Changing a nanobody against an MmcB family DNA repair protein

We began with a nanobody of 114 residues that had no settled place on its target, an MmcB family DNA repair protein from Pseudomonadota. Every structure and outcome here was predicted by computer, and none was tested in the laboratory.

The target: MTAMPLSRPDITALLARGVTRMLSEHGLAPILEVPLANGRRADVMAITASGEIWIVETKSCEADYSCDAKWPEYVEFCDRFFFGVTEEFPRELIPEDAGLIVADGFGGAILRESPLRPLVGARRKAVTLLFARLAALRLTQL

The starting nanobody: QVQLQESGGGLVQAGGSLRLSCAASGSISSIKRGGWYRQAPGKQREFVAISMRKTIYYAGSVKGRFTISRDNAKNTVYLQMNSLEPEDTAVYYCNVGIDYERYWGQGTQVTVSA

Structure prediction before any mutation:
């Protein structure tokens, strides 16, 4: 650990990096910063080989969680929803009906699986197309 | 190329103990993160014990009974399982991080009879 504590933006970037590495290690394909149809922006969205959609919202400190009272609005756009937290984050603040990932800048682990709330019908199609199109467009940017 | 050898599973009566081992070979780098997961029939895979860089995490159902440890000289991760209960019956998988790669073991069966 350095002689000075990391700033919040540095910690947030490392947390997102660790979450995406952990998801990739578990066979998911993640992308960052996904705008959703309800006006929210998912920190991390990932898709499994079988087409399950996961959303992970990262929280690096207690203030981040207390400011995000609308986490159920993300559940409408995924099959599984997780909070991704640093090792220092007070885990008791995370709702028991959400999944829980702990991460640092090198990777992470799932501490609690999310309940499965399957996307149905047109919403599954819309979210899958959103993911695919956003990922494809970002890959082709110069 | 890294290979994992899991050992130490088997059949044990409730109240007994087992020690699982997960030895990595084929790498000069040591294990940096280690973990144990389990999957019972008809259930999702769940974490049992995870050794992050600073913190060790245990599933609530095993806290106080199971202990994860690591021997870097032998490149091995251990799970000491005490006071075993029938609900601990599952296939146990090790997952280790070496450099920036993660590796899964093939799984070892643990069966706890009443």
């Amino acid at each position: 650990m350095t002689a000075m504590p990391l700033s919040r933006p540095d910690i947030t970037a490392l947390l997102a990096r660790g979450v995406t590495r952990m998801l990739s290690e578990h066979g998911l394909a993640p992308i960052l910063e996904v705008p959703l149809a309800n006006g929210r922006r998912a920190d991390v969205m990932a898709i499994t080989a079988s087409g399950e959609i996961w959303i992970v919202e990262t929280k690096s400190c207690e203030a981040d969680y207390s400011c995000d009272a609308k986490w159920p609005e993300y559940v409408e756009f995924c099959d599984r929803f997780f909070f991704g937290v640093t090792e220092e984050f007070p885990r008791e603040l995370i709702p028991e009906d959400a999944g829980l990932i702990v991460a640092d800048g090198f990777g992470g682990a799932i501490l609690r699986e999310s309940p499965l709330r399957p996307l149905v019908g047109a919403r599954r199609k819309a979210v899958t197309l959103l993911f695919a199109r956003l990922a494809a467009l970002r890959l082709t940017q110069l | 190329q890294v290979q994992l050898q899991e050992s130490g599973g088997g059949l044990v009566q409730a109240g007994g103990s087992l020690r699982l081992s997960c030895a990595a070979s084929g790498s000069i780098s040591s294990i940096k993160r280690g973990g144990w997961y389990r999957q019972a029939p008809g259930k999702q895979r769940e974490f049992v014990a995870i050794s992050m860089r600073k913190t060790i995490y245990y599933a609530g159902s095993v806290k106080g009974r199971f202990t994860i440890s690591r021997d870097n000289a032998k490149n091995t991760v251990y799970l000491q399982m005490n006071s075993l209960e029938p609900e601990d019956t599952a296939v146990y998988y090790c997952n280790v991080g070496i450099d920036y790669e993660r590796y899964w073991g093939q799984g070892t069966q643990v069966t706890v009879s009443a």

Residues are numbered straight along each chain, without an antibody numbering scheme. A script chose the changes, and each design was built on the best one so far, the current lead, and compared with it.

Design 1. Carrying M52N, the binder was predicted to attach to the target less firmly. This change in CDR2 replaced a flexible, hydrophobic methionine with a shorter, polar amide. Neither version had a dependable pose, so no particular contact could be blamed, and the starting design remained the current lead.

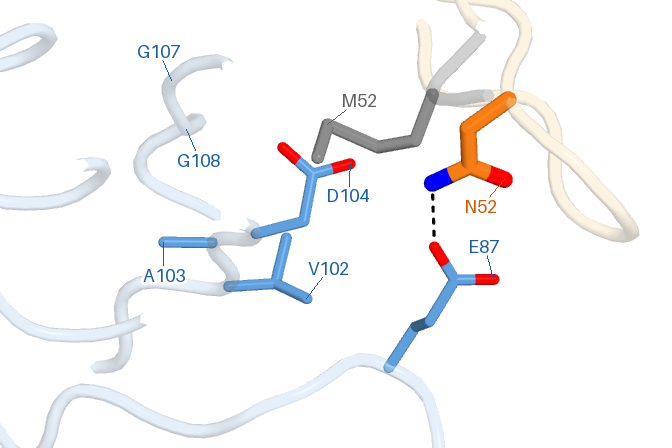
M52N near target E87, V102, A103 and D104, with the old side chain in gray, the new one in orange and the target's residues in blue. Each close-up shows one of several predicted models, with close polar atoms joined by dashes; some don't hold up in repeat predictions, and the text doesn't count them.

Design 2. As for predicted binding, the K54P variant was impaired. Proline removed a positive charge from CDR2, along with a backbone NH that could donate a hydrogen bond, and it restricts how a loop can bend. Any of these might have mattered, but the binder's position was still too uncertain to say. We kept K54.

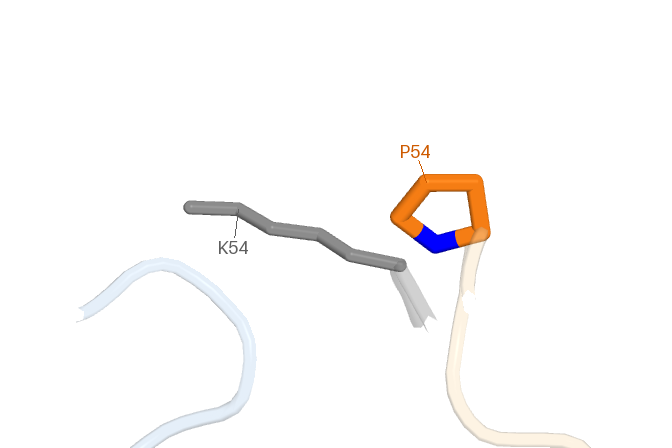
K54P with the two designs superimposed and no target residue near enough to be drawn.

Design 3. In the model, the I50S variant associated less readily than the current lead. A branched hydrophobic side chain at the start of CDR2 gave way to a small hydroxyl group, leaving less nonpolar surface to bury. Again there were no reliable contacts to explain the result, and isoleucine stayed.

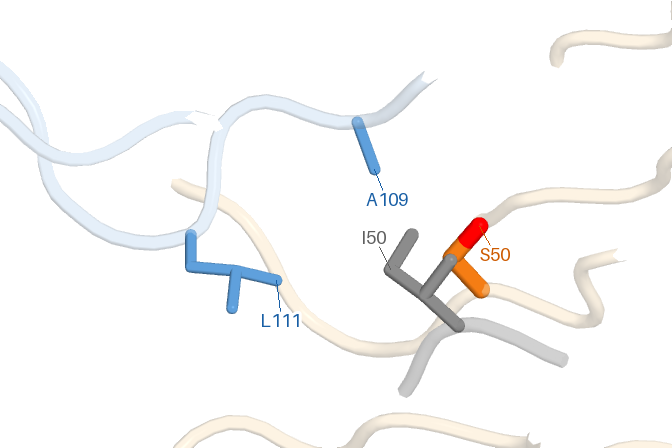
I50S beside target A109 and L111.

Design 4. When the binder took on R33L/K54D/T55R/R102Q, the predicted result was a loss of binding. These changes reached all three CDRs, removing three positive charges, adding another and introducing a negative one. No convincing pose emerged, and the loss could not be assigned to any one of them. The set was dropped.

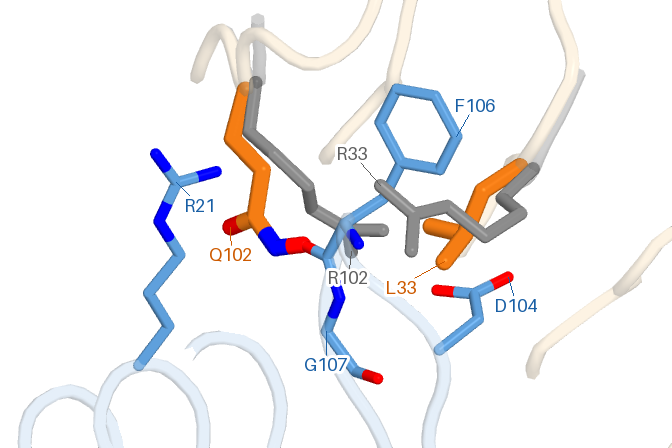
R102Q and R33L with the two designs superimposed, near target R21, D104, F106 and G107.

Design 5. With T55R alone, the binder was expected to hold the target more firmly, and a definite pose appeared. From CDR2, R55 made hydrogen bonds with E87 in a target loop, involving the backbone of each residue. Anchoring this acidic loop probably helped the binder settle, even though the arginine lay close to another positive charge, target R91. A change that had been part of a losing set was thus useful by itself, and this design became the current lead.

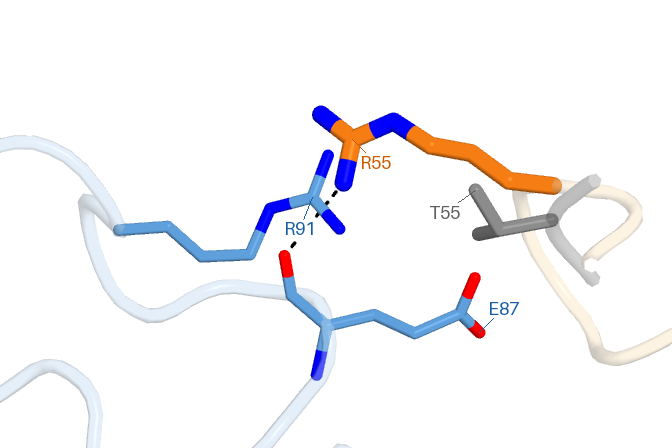
T55R beside target E87 and R91.

Design 6. The computed binding of the E101D variant was essentially unchanged. In CDR3, the glutamate had only grazed target F106, and the shorter aspartate grazed F106 and R21. Elsewhere, binder K54 stopped resting against target E88. Shortening an acid at the rim of the interface apparently mattered little, and E101 was retained.

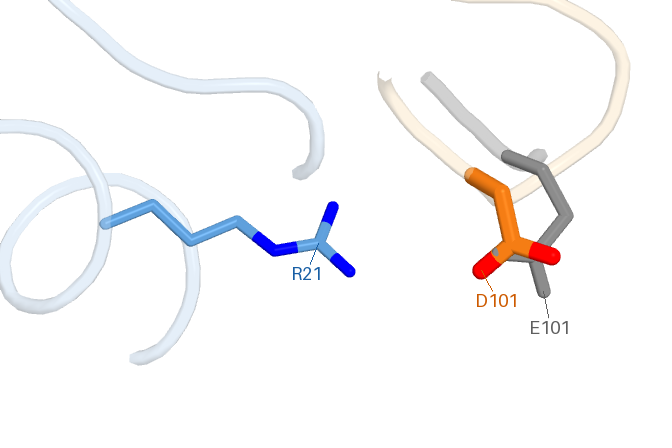
E101D near target R21.

Design 7. The R53P/R55T/Y57N/Y58E variant was modelled as associating less readily than the current lead, and it lost the definite pose. In the lead, binder R53 had made a backbone hydrogen bond to target E87 and a salt bridge with E88. Binder R55 had also bonded to E87, while Y57 had bonded to it and lain against V102 and L111. Y58 had no consistent contact. Changing three contacting CDR2 residues at once, while making the region more negative beside an acidic loop, plausibly undid the anchor, though no single cause was isolated. The lead stood.

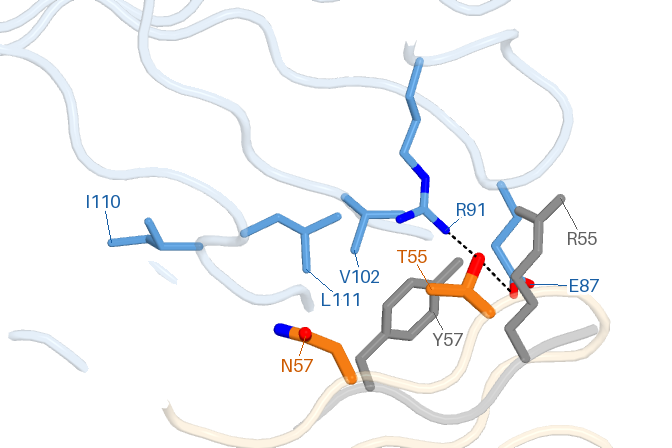
R55T and Y57N among target E87, R91, V102, I110 and L111.

Design 8. Giving the binder R53N produced no appreciable change in predicted binding. The asparagine kept the backbone hydrogen bond to target E87 but gave up the salt bridge with E88, while binder R102 gained a hydrogen bond to the backbone of target F106. This suggested that the salt bridge was dispensable, or that the new bond made up for it. R53 stayed.

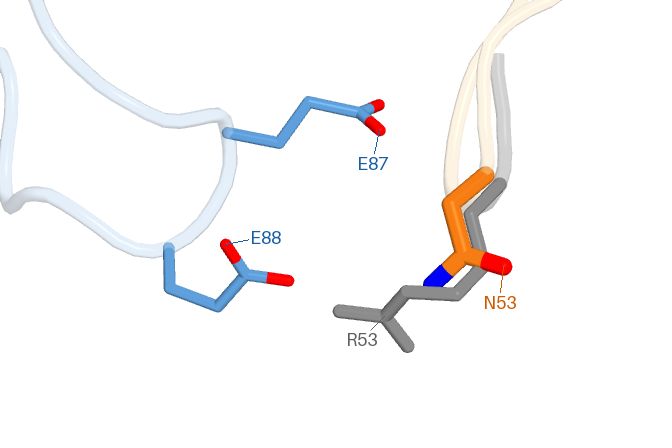
R53N beside target E87 and E88.

Design 9. Bearing R33H/R55T/Y57N/I98V, the binder was predicted to attach far more firmly. In CDR1, R33 had formed a salt bridge with target D104 and leaned on F106. The more compact H33 hydrogen-bonded to D104 and fitted against D104, F106 and G107. The restored T55 kept a backbone bond to target E87, also hydrogen-bonded to E87 and R91, and removed the pairing of like charges. N57 traded the tyrosine's bond to target E87 for one to the backbone of I110, in a strand, and still touched L111. In CDR3, V98 merely brushed target F106, as isoleucine had.

Other contacts shifted too: binder Y37, for example, gained a hydrogen bond to target E25, while R53 exchanged its backbone bond to E87 for a salt bridge. Smaller polar side chains may have allowed a closer fit, but the credit belonged to the set, especially as R55T and Y57N had also appeared in design 7. All four were carried forward in the new lead.

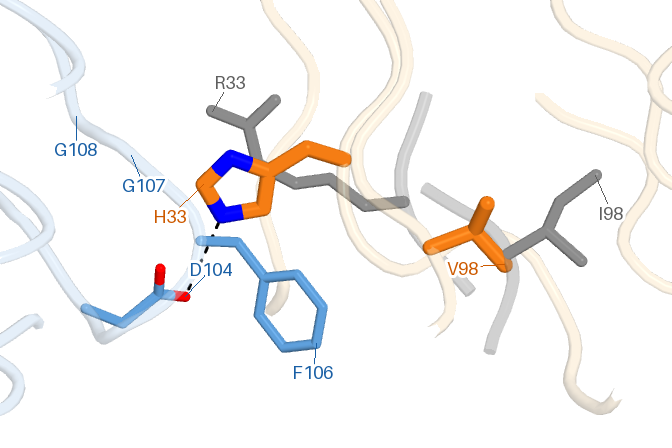
R33H and I98V near target D104, F106, G107 and G108.

Design 10. Predicted binding improved again in the N95Y variant. At the base of CDR3, asparagine had made only glancing contact with target E25, and tyrosine made equally light contact with F106. The clearer differences lay in the binder's framework, where Y37 moved its hydrogen bond from target E25 to H26 and settled against that histidine, and R45 gained a salt bridge with E25. Binder M52 lost contact with target G108, and R53 lost its salt bridge with E87. The larger ring may have acted indirectly, adjusting how the framework met the target's helix. This became the current lead.

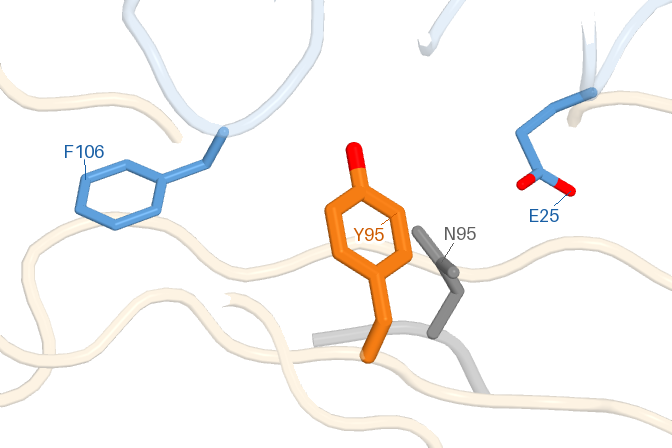
N95Y near target E25 and F106.

Design 11. The K54R variant was computed to associate about as readily as the current lead. Both residues lay against target E87 and hydrogen-bonded to it through their own backbone. Swapping one long, positive side chain for another preserved that arrangement, which proline, lacking the NH, might not have been able to do. We kept the lysine.

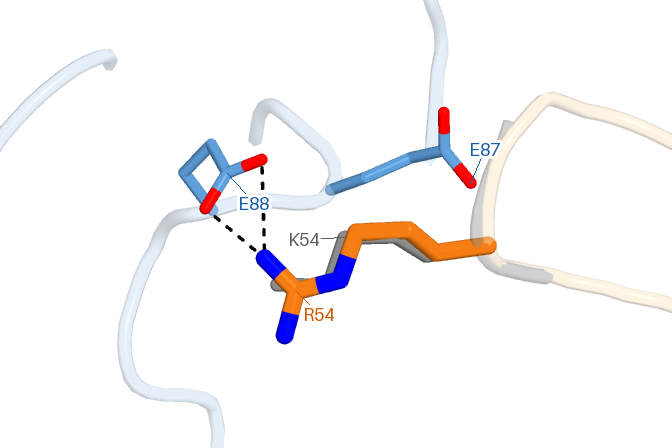
K54R beside target E87 and E88.

Design 12. Once the binder took on H33R/K54R/Y95N/V98I, the prediction was a large loss of binding. R33 still touched target F106 and G107 and bonded to the backbone of F106, but it lacked the histidine's hold on D104. N95 had no consistent contact, and the framework contacts gained in design 10 disappeared. R54 and I98 made the same contacts as their predecessors. Since K54R alone had been neutral, the three reversions were the likelier cause. Losing Y95 presumably contributed, and the missing D104 bond pointed to position 33 as well, though that change was never isolated. The lead was unchanged.

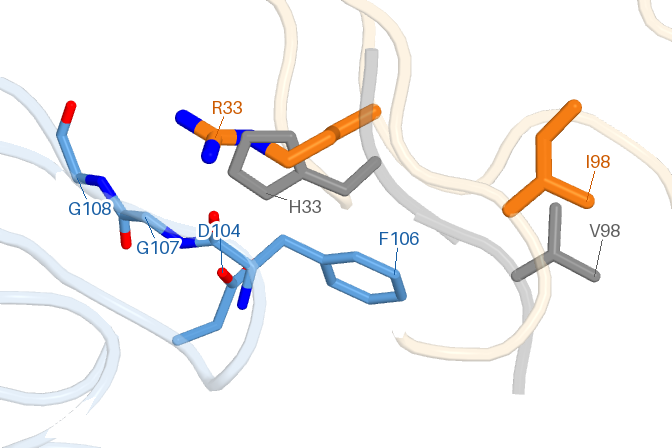
H33R and V98I near target D104, F106, G107 and G108.

Design 13. Carrying T55Y, the binder was expected to attach less firmly. Tyrosine kept the backbone bond to target E87, but its ring lay against V102 and L111, and the threonine's other hydrogen bonds, to E87 and R91, were gone. Binder F47 also lost contact with target A109. The added hydrophobic contact apparently did not repay the polar bonds. Both threonine and arginine had made additional hydrogen bonds to this loop in the leads that had a pose, whereas tyrosine did not. T55 stayed.

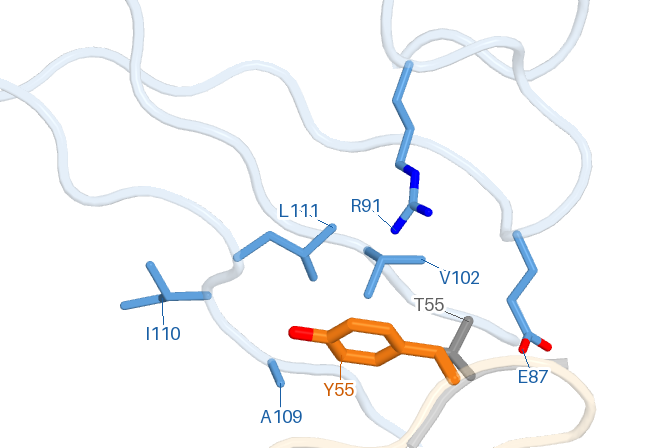
T55Y among target E87, R91, V102 and L111.

Design 14. In terms of modelled binding, the R102K variant was about the same. In CDR3, both side chains formed a salt bridge with target E25 and a hydrogen bond to the backbone of F106. Lysine avoided the arginine's close approach to the positive target R21 and rested on F106 instead. Meanwhile binder R45 lost its salt bridge with E25, and Y37 gained a hydrogen bond there. These exchanges seemed to balance, and R102 was retained.

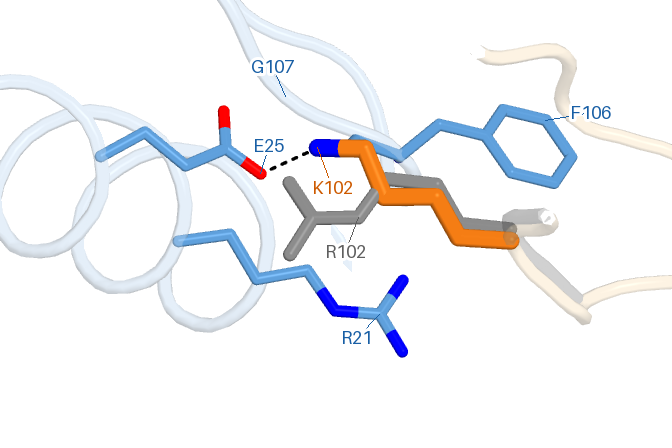
R102K among target R21, E25, F106 and G107.

Design 15. The M52K variant was predicted to associate far less readily than the current lead, and its pose could no longer be trusted. Methionine had nestled against target E87 and the strand residues V102, A103 and D104. Although two of those neighbours are acidic, lysine did not suit the site, probably because tucking a charge into a snug contact costs too much lost hydration. Together with M52N, this suggested a need for a nonpolar side chain, and methionine stayed.

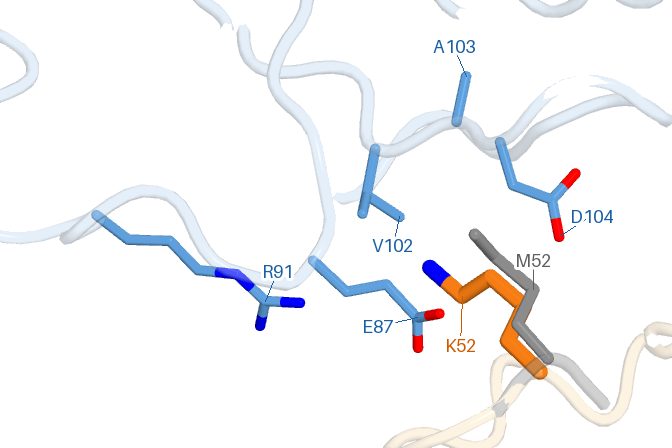
M52K with the two designs superimposed, near target E87, R91, V102, A103 and D104.

The best overall was design 10, which differed from the start by R33H/Y57N/N95Y/I98V. It had a confidently modelled interface and far better predicted binding.

Its sequence: QVQLQESGGGLVQAGGSLRLSCAASGSISSIKHGGWYRQAPGKQREFVAISMRKTINYAGSVKGRFTISRDNAKNTVYLQMNSLEPEDTAVYYCYVGVDYERYWGQGTQVTVSA

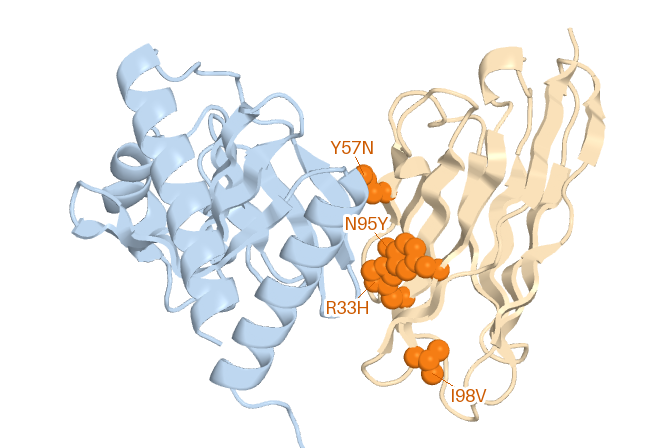
The whole final complex, with the target in pale blue, the binder in pale orange and the side chains that differ from the start as orange spheres.

So what did this target want from a binder? At its E87 loop, the predictions favored backbone hydrogen bonds from binder positions 53 to 55, with a side chain at 55 that added polar bonds of its own, threonine in the best design. Along the target strands from V102 to L111, they favored hydrophobic M52 and I50. The best design also placed H33 against target D104 and F106, and N57 against the backbone of I110, although those two were only supported as part of a set.

At the target helix bearing E25 and H26, the predictions favored tyrosine at binder position 95, apparently helping framework Y37 and R45 to engage, and either arginine or lysine served at 102. Binder Y100, F47 and W104 also contacted the target but were never varied. Conservative swaps at binder positions 54 and 101 were tolerated, as was asparagine at 53. The predictions argued against a polar or charged residue at 52, serine at 50, proline at 54, tyrosine at 55, and returning positions 33, 95 and 98 together to their starting residues.